Scientist: The target is a tetrapyrrole biosynthesis uroporphyrinogen III synthase domain-containing protein from Pseudomonadota: MVLPPAVIIHGARDAKAALAPGLPVTLISAPGAALYAGCLWWASLLSAVGFTGPAFLDCGDAPGRALEALRLGLTGLILTSPPDLHGAVARVADKNVVILRTAPTALDMADPVALRALSGWLGG

The starting nanobody, numbered sequentially, is: QVQLQESGGGLVQPGGSLRLSCAASGFTLSDYILSWVRQAPGEGREWVSSIFGGSDLTYYADSVKGRFTIARDNVKNTLYLLMDSLKSDDTAVYYCARQGYDTPEESWGQGTQVTVSS

Here is the predicted structure of the unmutated complex.
Amino acid sequence: MVLPPAVIIHGARDAKAALAPGLPVTLISAPGAALYAGCLWWASLLSAVGFTGPAFLDCGDAPGRALEALRLGLTGLILTSPPDLHGAVARVADKNVVILRTAPTALDMADPVALRALSGWLGG
Amino acid sequence: QVQLQESGGGLVQPGGSLRLSCAASGFTLSDYILSWVRQAPGEGREWVSSIFGGSDLTYYADSVKGRFTIARDNVKNTLYLLMDSLKSDDTAVYYCARQGYDTPEESWGQGTQVTVSS
């Protein structure tokens, strides 16, 4: 695997559960979380759990949310806007930023079986 | 034809340094996620580090953070892993790999052996 396996988290409880095995993981928000939970929420969540690995906030098709995320210093985003708008946001981003067009395949911690599946998903 | 070729492995004493190279052909680094992954004898593959070819965004496994540096040279189409403060636990075959930003398709090199031994 080129990046660690991805896990969708919905809050600090999910993040702590995803991190508990001590294996490399990529954290992503639920689709559109920048719109309904906010960019500051995601930044605060990552800080609170002390996660410095790969993490991506899903901005849906909203370039304005992506720009807000950049102003807050977030470096991993997902933006599904058409190529012109995606490119416009990417052009103003710092060199240490990545804006994905689609979310990676991920284990969703809201899935009832996620805790049982987690170690196998992470390759533990 | 996509090709990834690692080089620069060898025998080094603990505390030593080594630079691995991964020469890429058949694709442009800037379009891909690039990683180093290692495998010690009798163990599974362990993710080491990633860099996004179109940015300076980098990530490191906790086990190597502060000791290893991933870098790329898009003009030479080459990925690097600079390894400092090497320990015996770093002994492994090191692979470079690529994946598209939005695709599951991966390509891997053949690996280069790193041995840290007194």

Colleague: All structures and outcomes here come from computed predictions, not from measurements.

Scientist: What happens when the binder takes S35K and Y59L together?

Colleague: Predicted binding is greatly reduced. In the starting binder, Ser35 in CDR1 hydrogen-bonds to the backbone of target Val2, and Tyr59 in CDR2 lies against target Gly53 and Pro54. Lysine may be too long, and leucine lacks the flat ring, but the variant has no reliable pose and the two effects can't be separated.

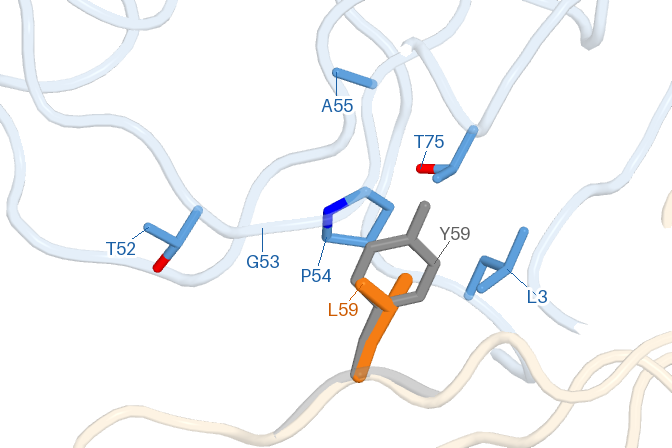
Y59L overlaid on the earlier pose near target Gly53 and Pro54, with the old side chain gray, the new one orange and target residues blue. Only one of the repeated predictions is pictured each time, with dashes for its possible hydrogen bonds; the discussion ignores those that don't recur across predictions.

Scientist: How about I33L with D102H?

Colleague: That pair comes out far behind the start in the prediction. The binder's Ile33, in CDR1, touches target Val2 and Leu3, while its Asp102, in CDR3, hydrogen-bonds to target Arg101 and Thr102. The model can't place the variant with confidence, so either patch could be disturbed.

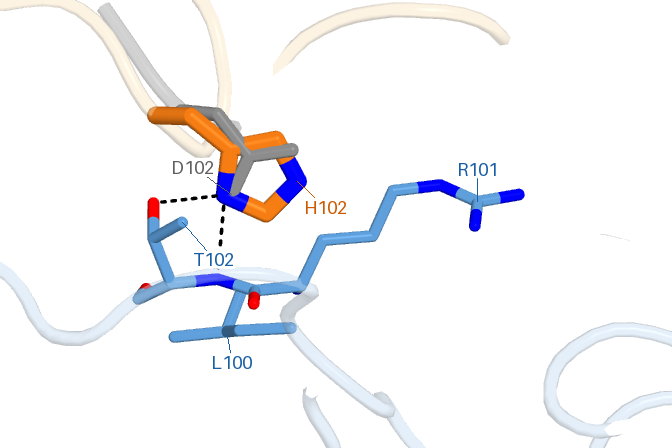
D102H beside target Leu100, Arg101 and Thr102.

Scientist: And S50D, in CDR2?

Colleague: It is predicted to weaken binding sharply. Binder Ser50 hydrogen-bonds to the backbone of target Val2. No dependable pose emerges with aspartate, but a negative charge would plausibly be costly to bury beside this nonpolar stretch.

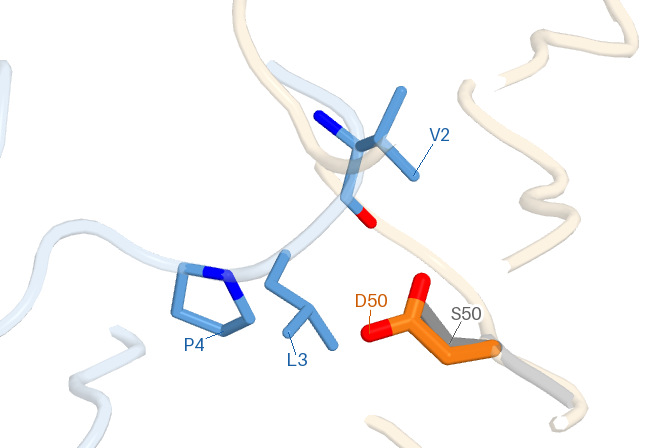
S50D overlaid on the earlier pose, with target Val2, Leu3 and Pro4.

Scientist: What does F52L do in the same loop?

Colleague: It makes the design much less likely to bind, by the model. Binder Phe52 rests on a hydrophobic patch of target Leu3, Phe56 and Val98. The variant's placement is uncertain; leucine is also hydrophobic, but perhaps too small to span that patch.

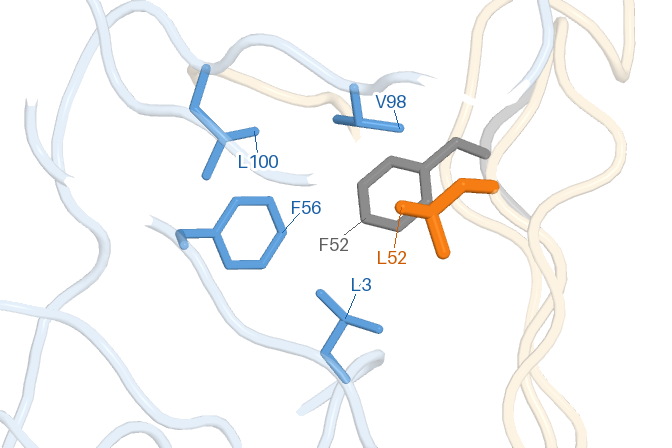
F52L among target Leu3, Phe56, Val98 and Leu100.

Scientist: What about S50W?

Colleague: It is predicted to be strongly deleterious, and leaves no trustworthy pose. Tryptophan removes the hydroxyl that bonds to target Val2 and adds a large ring system. Taken with the aspartate result, this suggests a site suited to something small and uncharged.

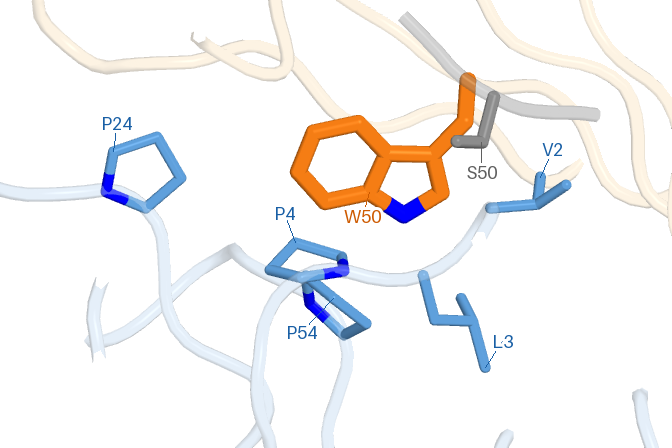
S50W near target Val2, Leu3, Pro4, Pro24 and Pro54.

Scientist: How does I33F fare?

Colleague: Far behind the start in the prediction. Binder Ile33 fits against target Val2 and Leu3, whereas the phenylalanine variant can't be positioned reliably. Both side chains are nonpolar, so I suspect size or shape.

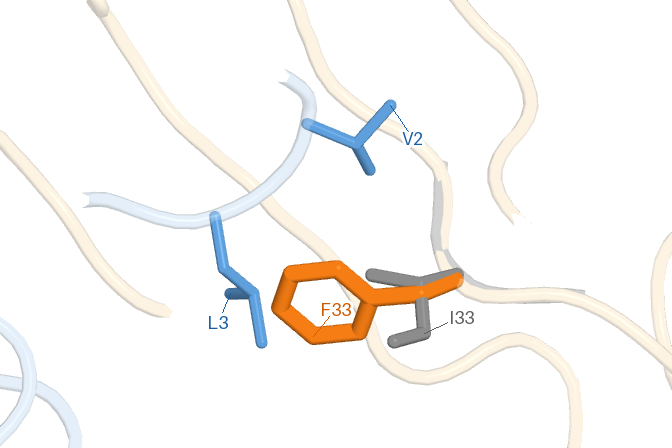
I33F overlaid on the earlier pose beside target Val2 and Leu3.

Scientist: And A97R, at the base of CDR3?

Colleague: Predicted binding is heavily reduced. Binder Ala97 only grazes target Val2, but a light contact need not mean spare room. Arginine may crowd the target's N-terminus, though without a convincing pose that remains an inference.

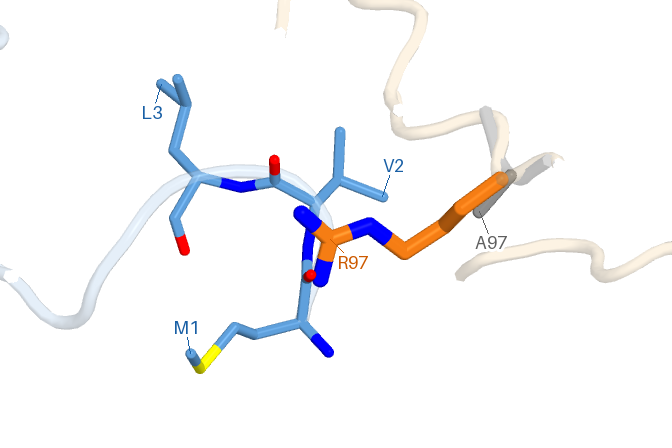
A97R overlaid on the earlier pose, with target Met1, Val2 and Leu3.

Scientist: The next step combines I33R and D102K.

Colleague: By the model, that design is far less likely to bind, and its pose is unresolved. One change brings a charge toward target Val2 and Leu3; the other puts a positive side chain near target Arg101. Either could be unfavorable.

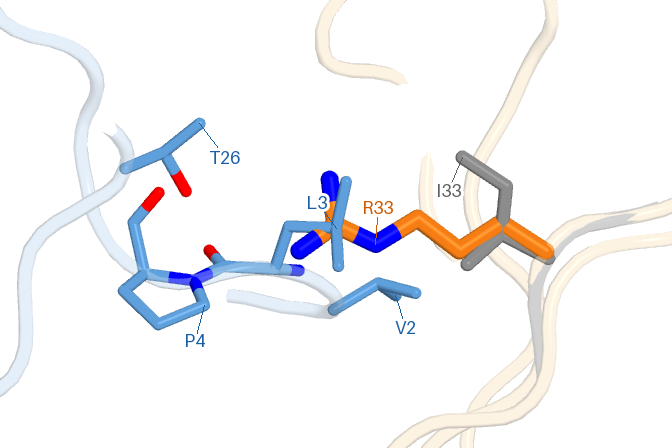
I33R overlaid on the earlier pose near target Val2, Leu3, Pro4 and Thr26.

Scientist: What about Y101E with T103Q, both in CDR3?

Colleague: The pair comes out ahead in the prediction, and both changes carry forward into the best design so far. Binder Tyr101 touches target Val98 and Leu100, while glutamate keeps only Leu100. Neither threonine nor glutamine at binder position 103 holds a steady contact here, so the contacts don't explain the gain.

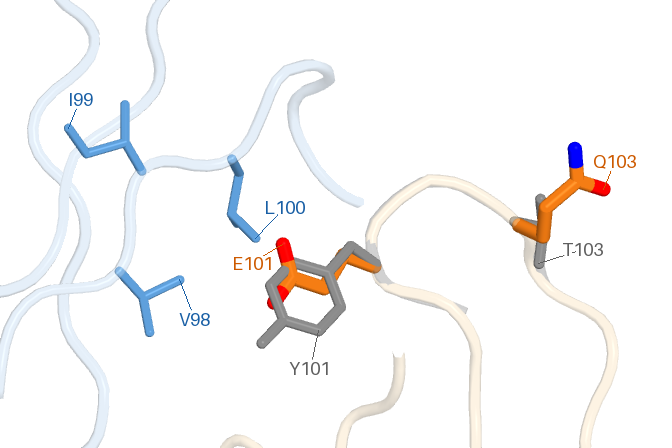
Y101E and T103Q, with target Val98, Ile99 and Leu100.

Scientist: On that design, what does P104A do?

Colleague: It is predicted to be beneficial, and is kept. Neither proline nor alanine at this CDR3 position makes lasting contact with the target. However, binder Gln103 now lies against the target's Pro104 and hydrogen-bonds to its Thr105 backbone. Meanwhile, binder Asp102 loses its packing with target Arg101 and its bond to the Thr102 backbone, and binder Glu106 loses a bond to target Val2. Removing the rigid proline may let the loop settle differently.

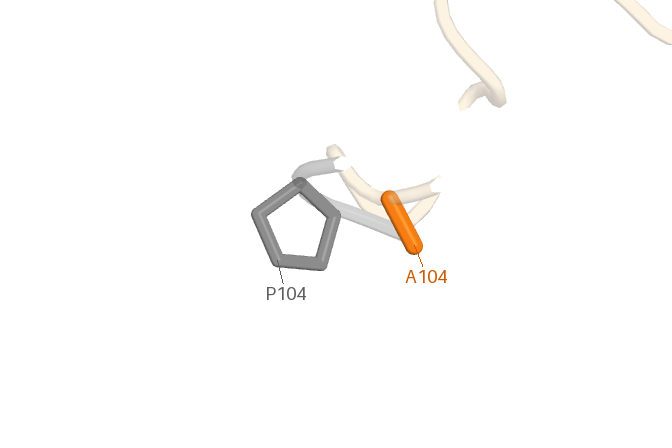
P104A, with no target residue close enough to be drawn.

Scientist: Next, D56V and Q103G together?

Colleague: Predicted binding is much reduced from the best design so far. In CDR2, Val56 keeps the backbone bond and packing that aspartate has with target Lys95 and adds target Asn96, while binder Phe52 picks up target Leu3. Binder Gly103 loses glutamine's hold on target Pro104 and Thr105. That loss seems the likelier cause, but this step doesn't isolate it.

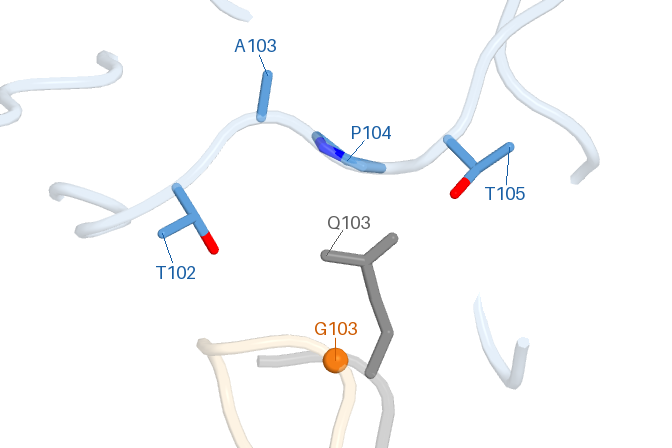
Q103G beside target Thr102, Ala103, Pro104 and Thr105.

Scientist: What about E101Y, which returns to the original residue?

Colleague: It is predicted to strengthen binding, giving a new best design so far. Binder Tyr101 covers target Val98 as well as Leu100, and its backbone bonds to those of target Arg101 and Thr102. Binder Gln103 shifts its hydrogen bond from target Thr105 to the Thr102 backbone and settles against Thr102 and Ala103. A ring probably suits this hydrophobic strand, which hints that the earlier paired gain came from T103Q, although the loop has since changed.

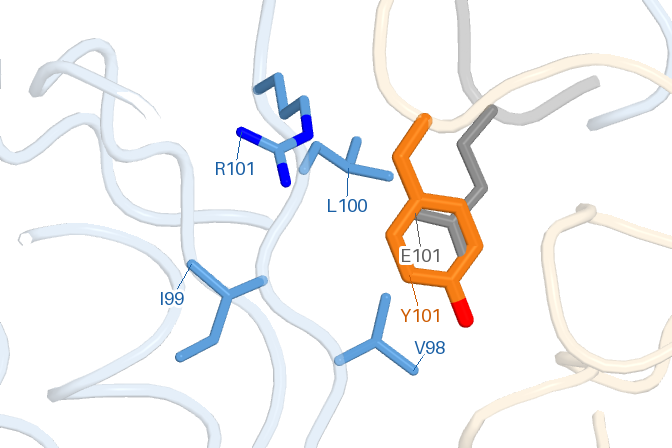
E101Y alongside target Val98, Ile99, Leu100 and Arg101.

Scientist: How do S55Y and Y101M fare together?

Colleague: They come out far behind in the prediction. In CDR2, Ser55 hydrogen-bonds to the backbone of target Lys95 and Val97; tyrosine trades those bonds for packing against these residues and Val98. Binder Met101 keeps the same partners as Tyr101. The lost serine bonds may matter, though methionine could also fit less snugly than a ring.

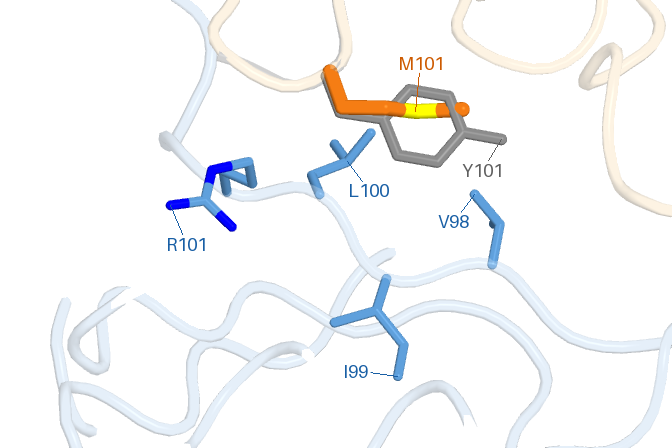
Y101M with target Val98, Ile99, Leu100 and Arg101.

Scientist: And Y59F alone?

Colleague: Predicted binding is reduced, though less severely. The ring still lies on target Gly53 and Pro54, yet over in CDR3, Tyr101 loses its backbone bonds to target Arg101 and Thr102, and binder Gln103 loses its bond to Thr102. The local contacts don't show why removing a hydroxyl would do that.

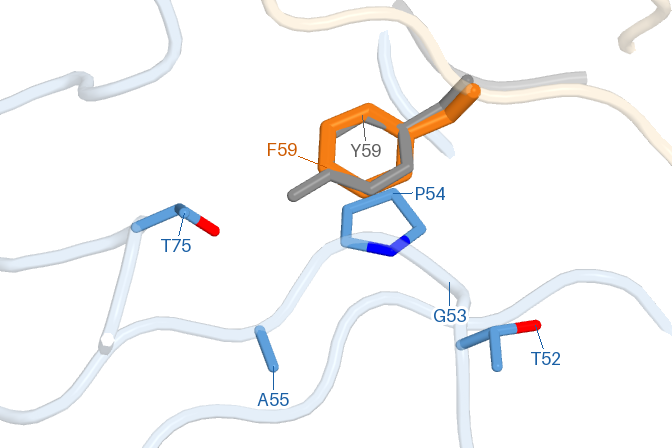
Y59F near target Thr52, Gly53, Pro54, Ala55 and Thr75.

Scientist: What does I33Y do?

Colleague: It is predicted to be highly deleterious. In the best design so far, Ile33 nestles among target Val2, Leu3 and Leu100. Tyrosine, like phenylalanine, yields no credible pose, suggesting that an aromatic ring doesn't fit there.

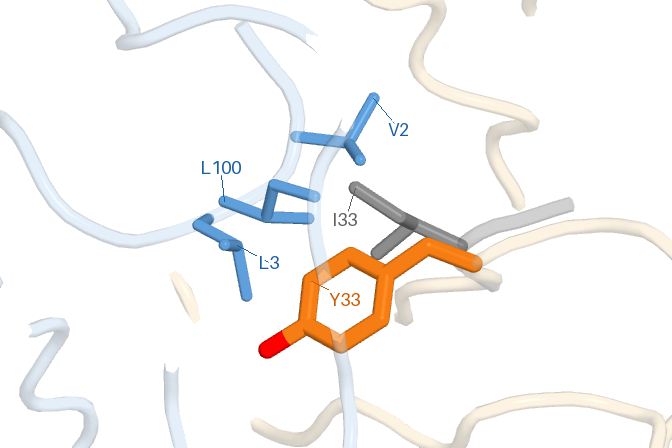
I33Y overlaid on the earlier pose among target Val2, Leu3 and Leu100.

Scientist: Then L57Y with Y101M?

Colleague: Together they are predicted to weaken binding greatly. In CDR2, Leu57 touches target Thr75, Asn96 and Val98, and tyrosine loses Val98. Binder Met101 also loses Val98, along with the backbone bond to target Thr102. Elsewhere, binder Ser55 lets go of target Val97, and binder Gln103 of target Ala103. Uncovering Val98 may be costly, but neither change can be blamed alone.

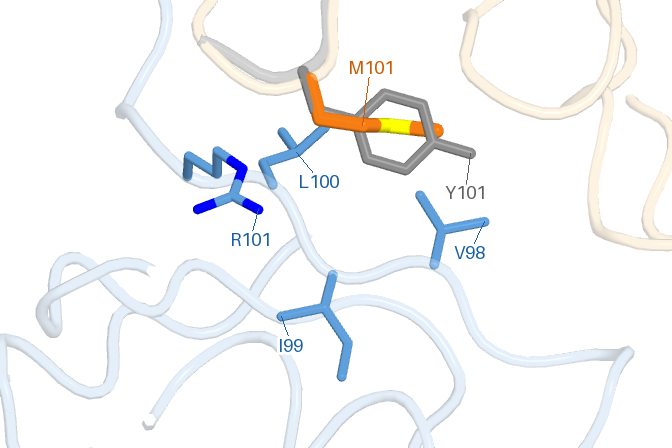
Y101M next to target Val98, Ile99, Leu100 and Arg101.

Scientist: What about I33L by itself?

Colleague: The design is much less likely to bind, by the model. Leucine keeps target Leu3 and Leu100 but misses Val2. Binder Glu106 also loses Val2, although the backbone of binder Asp102 gains a bond to target Thr102. Leucine and isoleucine are isomers, so the position of the branch seems to matter.

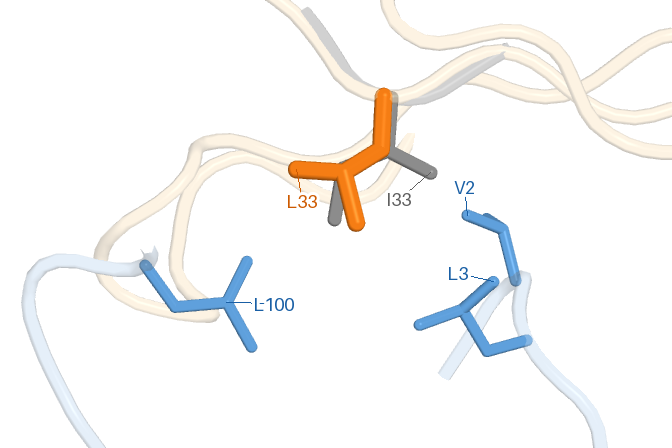
I33L among target Val2, Leu3 and Leu100.

Scientist: And Q103T?

Colleague: It comes out far behind in the prediction. Binder Gln103 bonds to the backbone of target Thr102 and lies along Thr102, Ala103 and Pro104; threonine sustains none of that. Binder Ser55 also loses its bonds to target Lys95 and Val97, and binder Ala97 its contact with target Val2. This step isolates glutamine's value in this loop, probably a matter of reach.

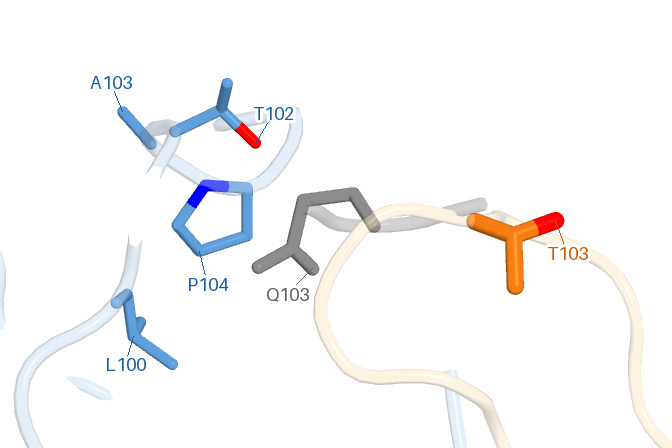
Q103T near target Leu100, Thr102, Ala103 and Pro104.

Scientist: Which design is best overall?

Colleague: The one carrying T103Q and P104A, with Tyr101 restored. It has a confidently modelled interface and comes out far ahead of the start in the prediction: QVQLQESGGGLVQPGGSLRLSCAASGFTLSDYILSWVRQAPGEGREWVSSIFGGSDLTYYADSVKGRFTIARDNVKNTLYLLMDSLKSDDTAVYYCARQGYDQAEESWGQGTQVTVSS

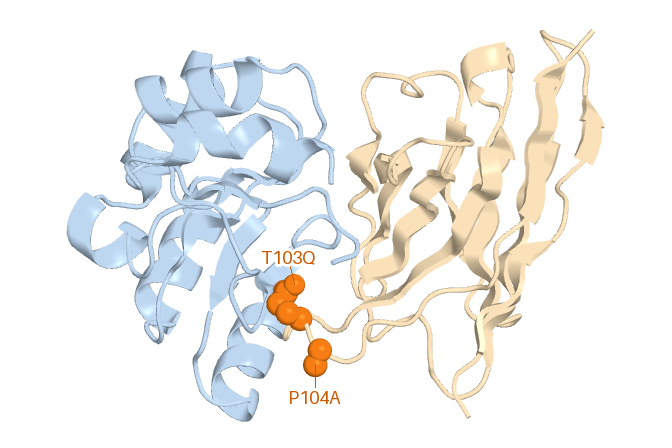
The final complex, with the target pale blue, the binder pale orange and the T103Q and P104A side chains as orange spheres.

Scientist: So what does this target want from a binder?

Colleague: The predictions favor a close fit around the target's Val2 and Leu3, from binder Ile33 and small residues at 35, 50 and 97. They favor hydrophobic cover for target Val98 from binder Phe52, Leu57 and Tyr101, and binder Tyr59 against target Gly53 and Pro54. The target's exposed backbone is met by hydrogen bonds from binder Ser55 and Gln103 and the main chain at 56 and 101, with alanine preferred to proline at binder position 104.

They disfavor bulk or charge crowding the target's N-terminus, and shorter side chains at binder position 103. Even conservative changes such as I33L, F52L and Y59F reduce predicted binding, so the exact side chain appears to count, beyond its chemical class.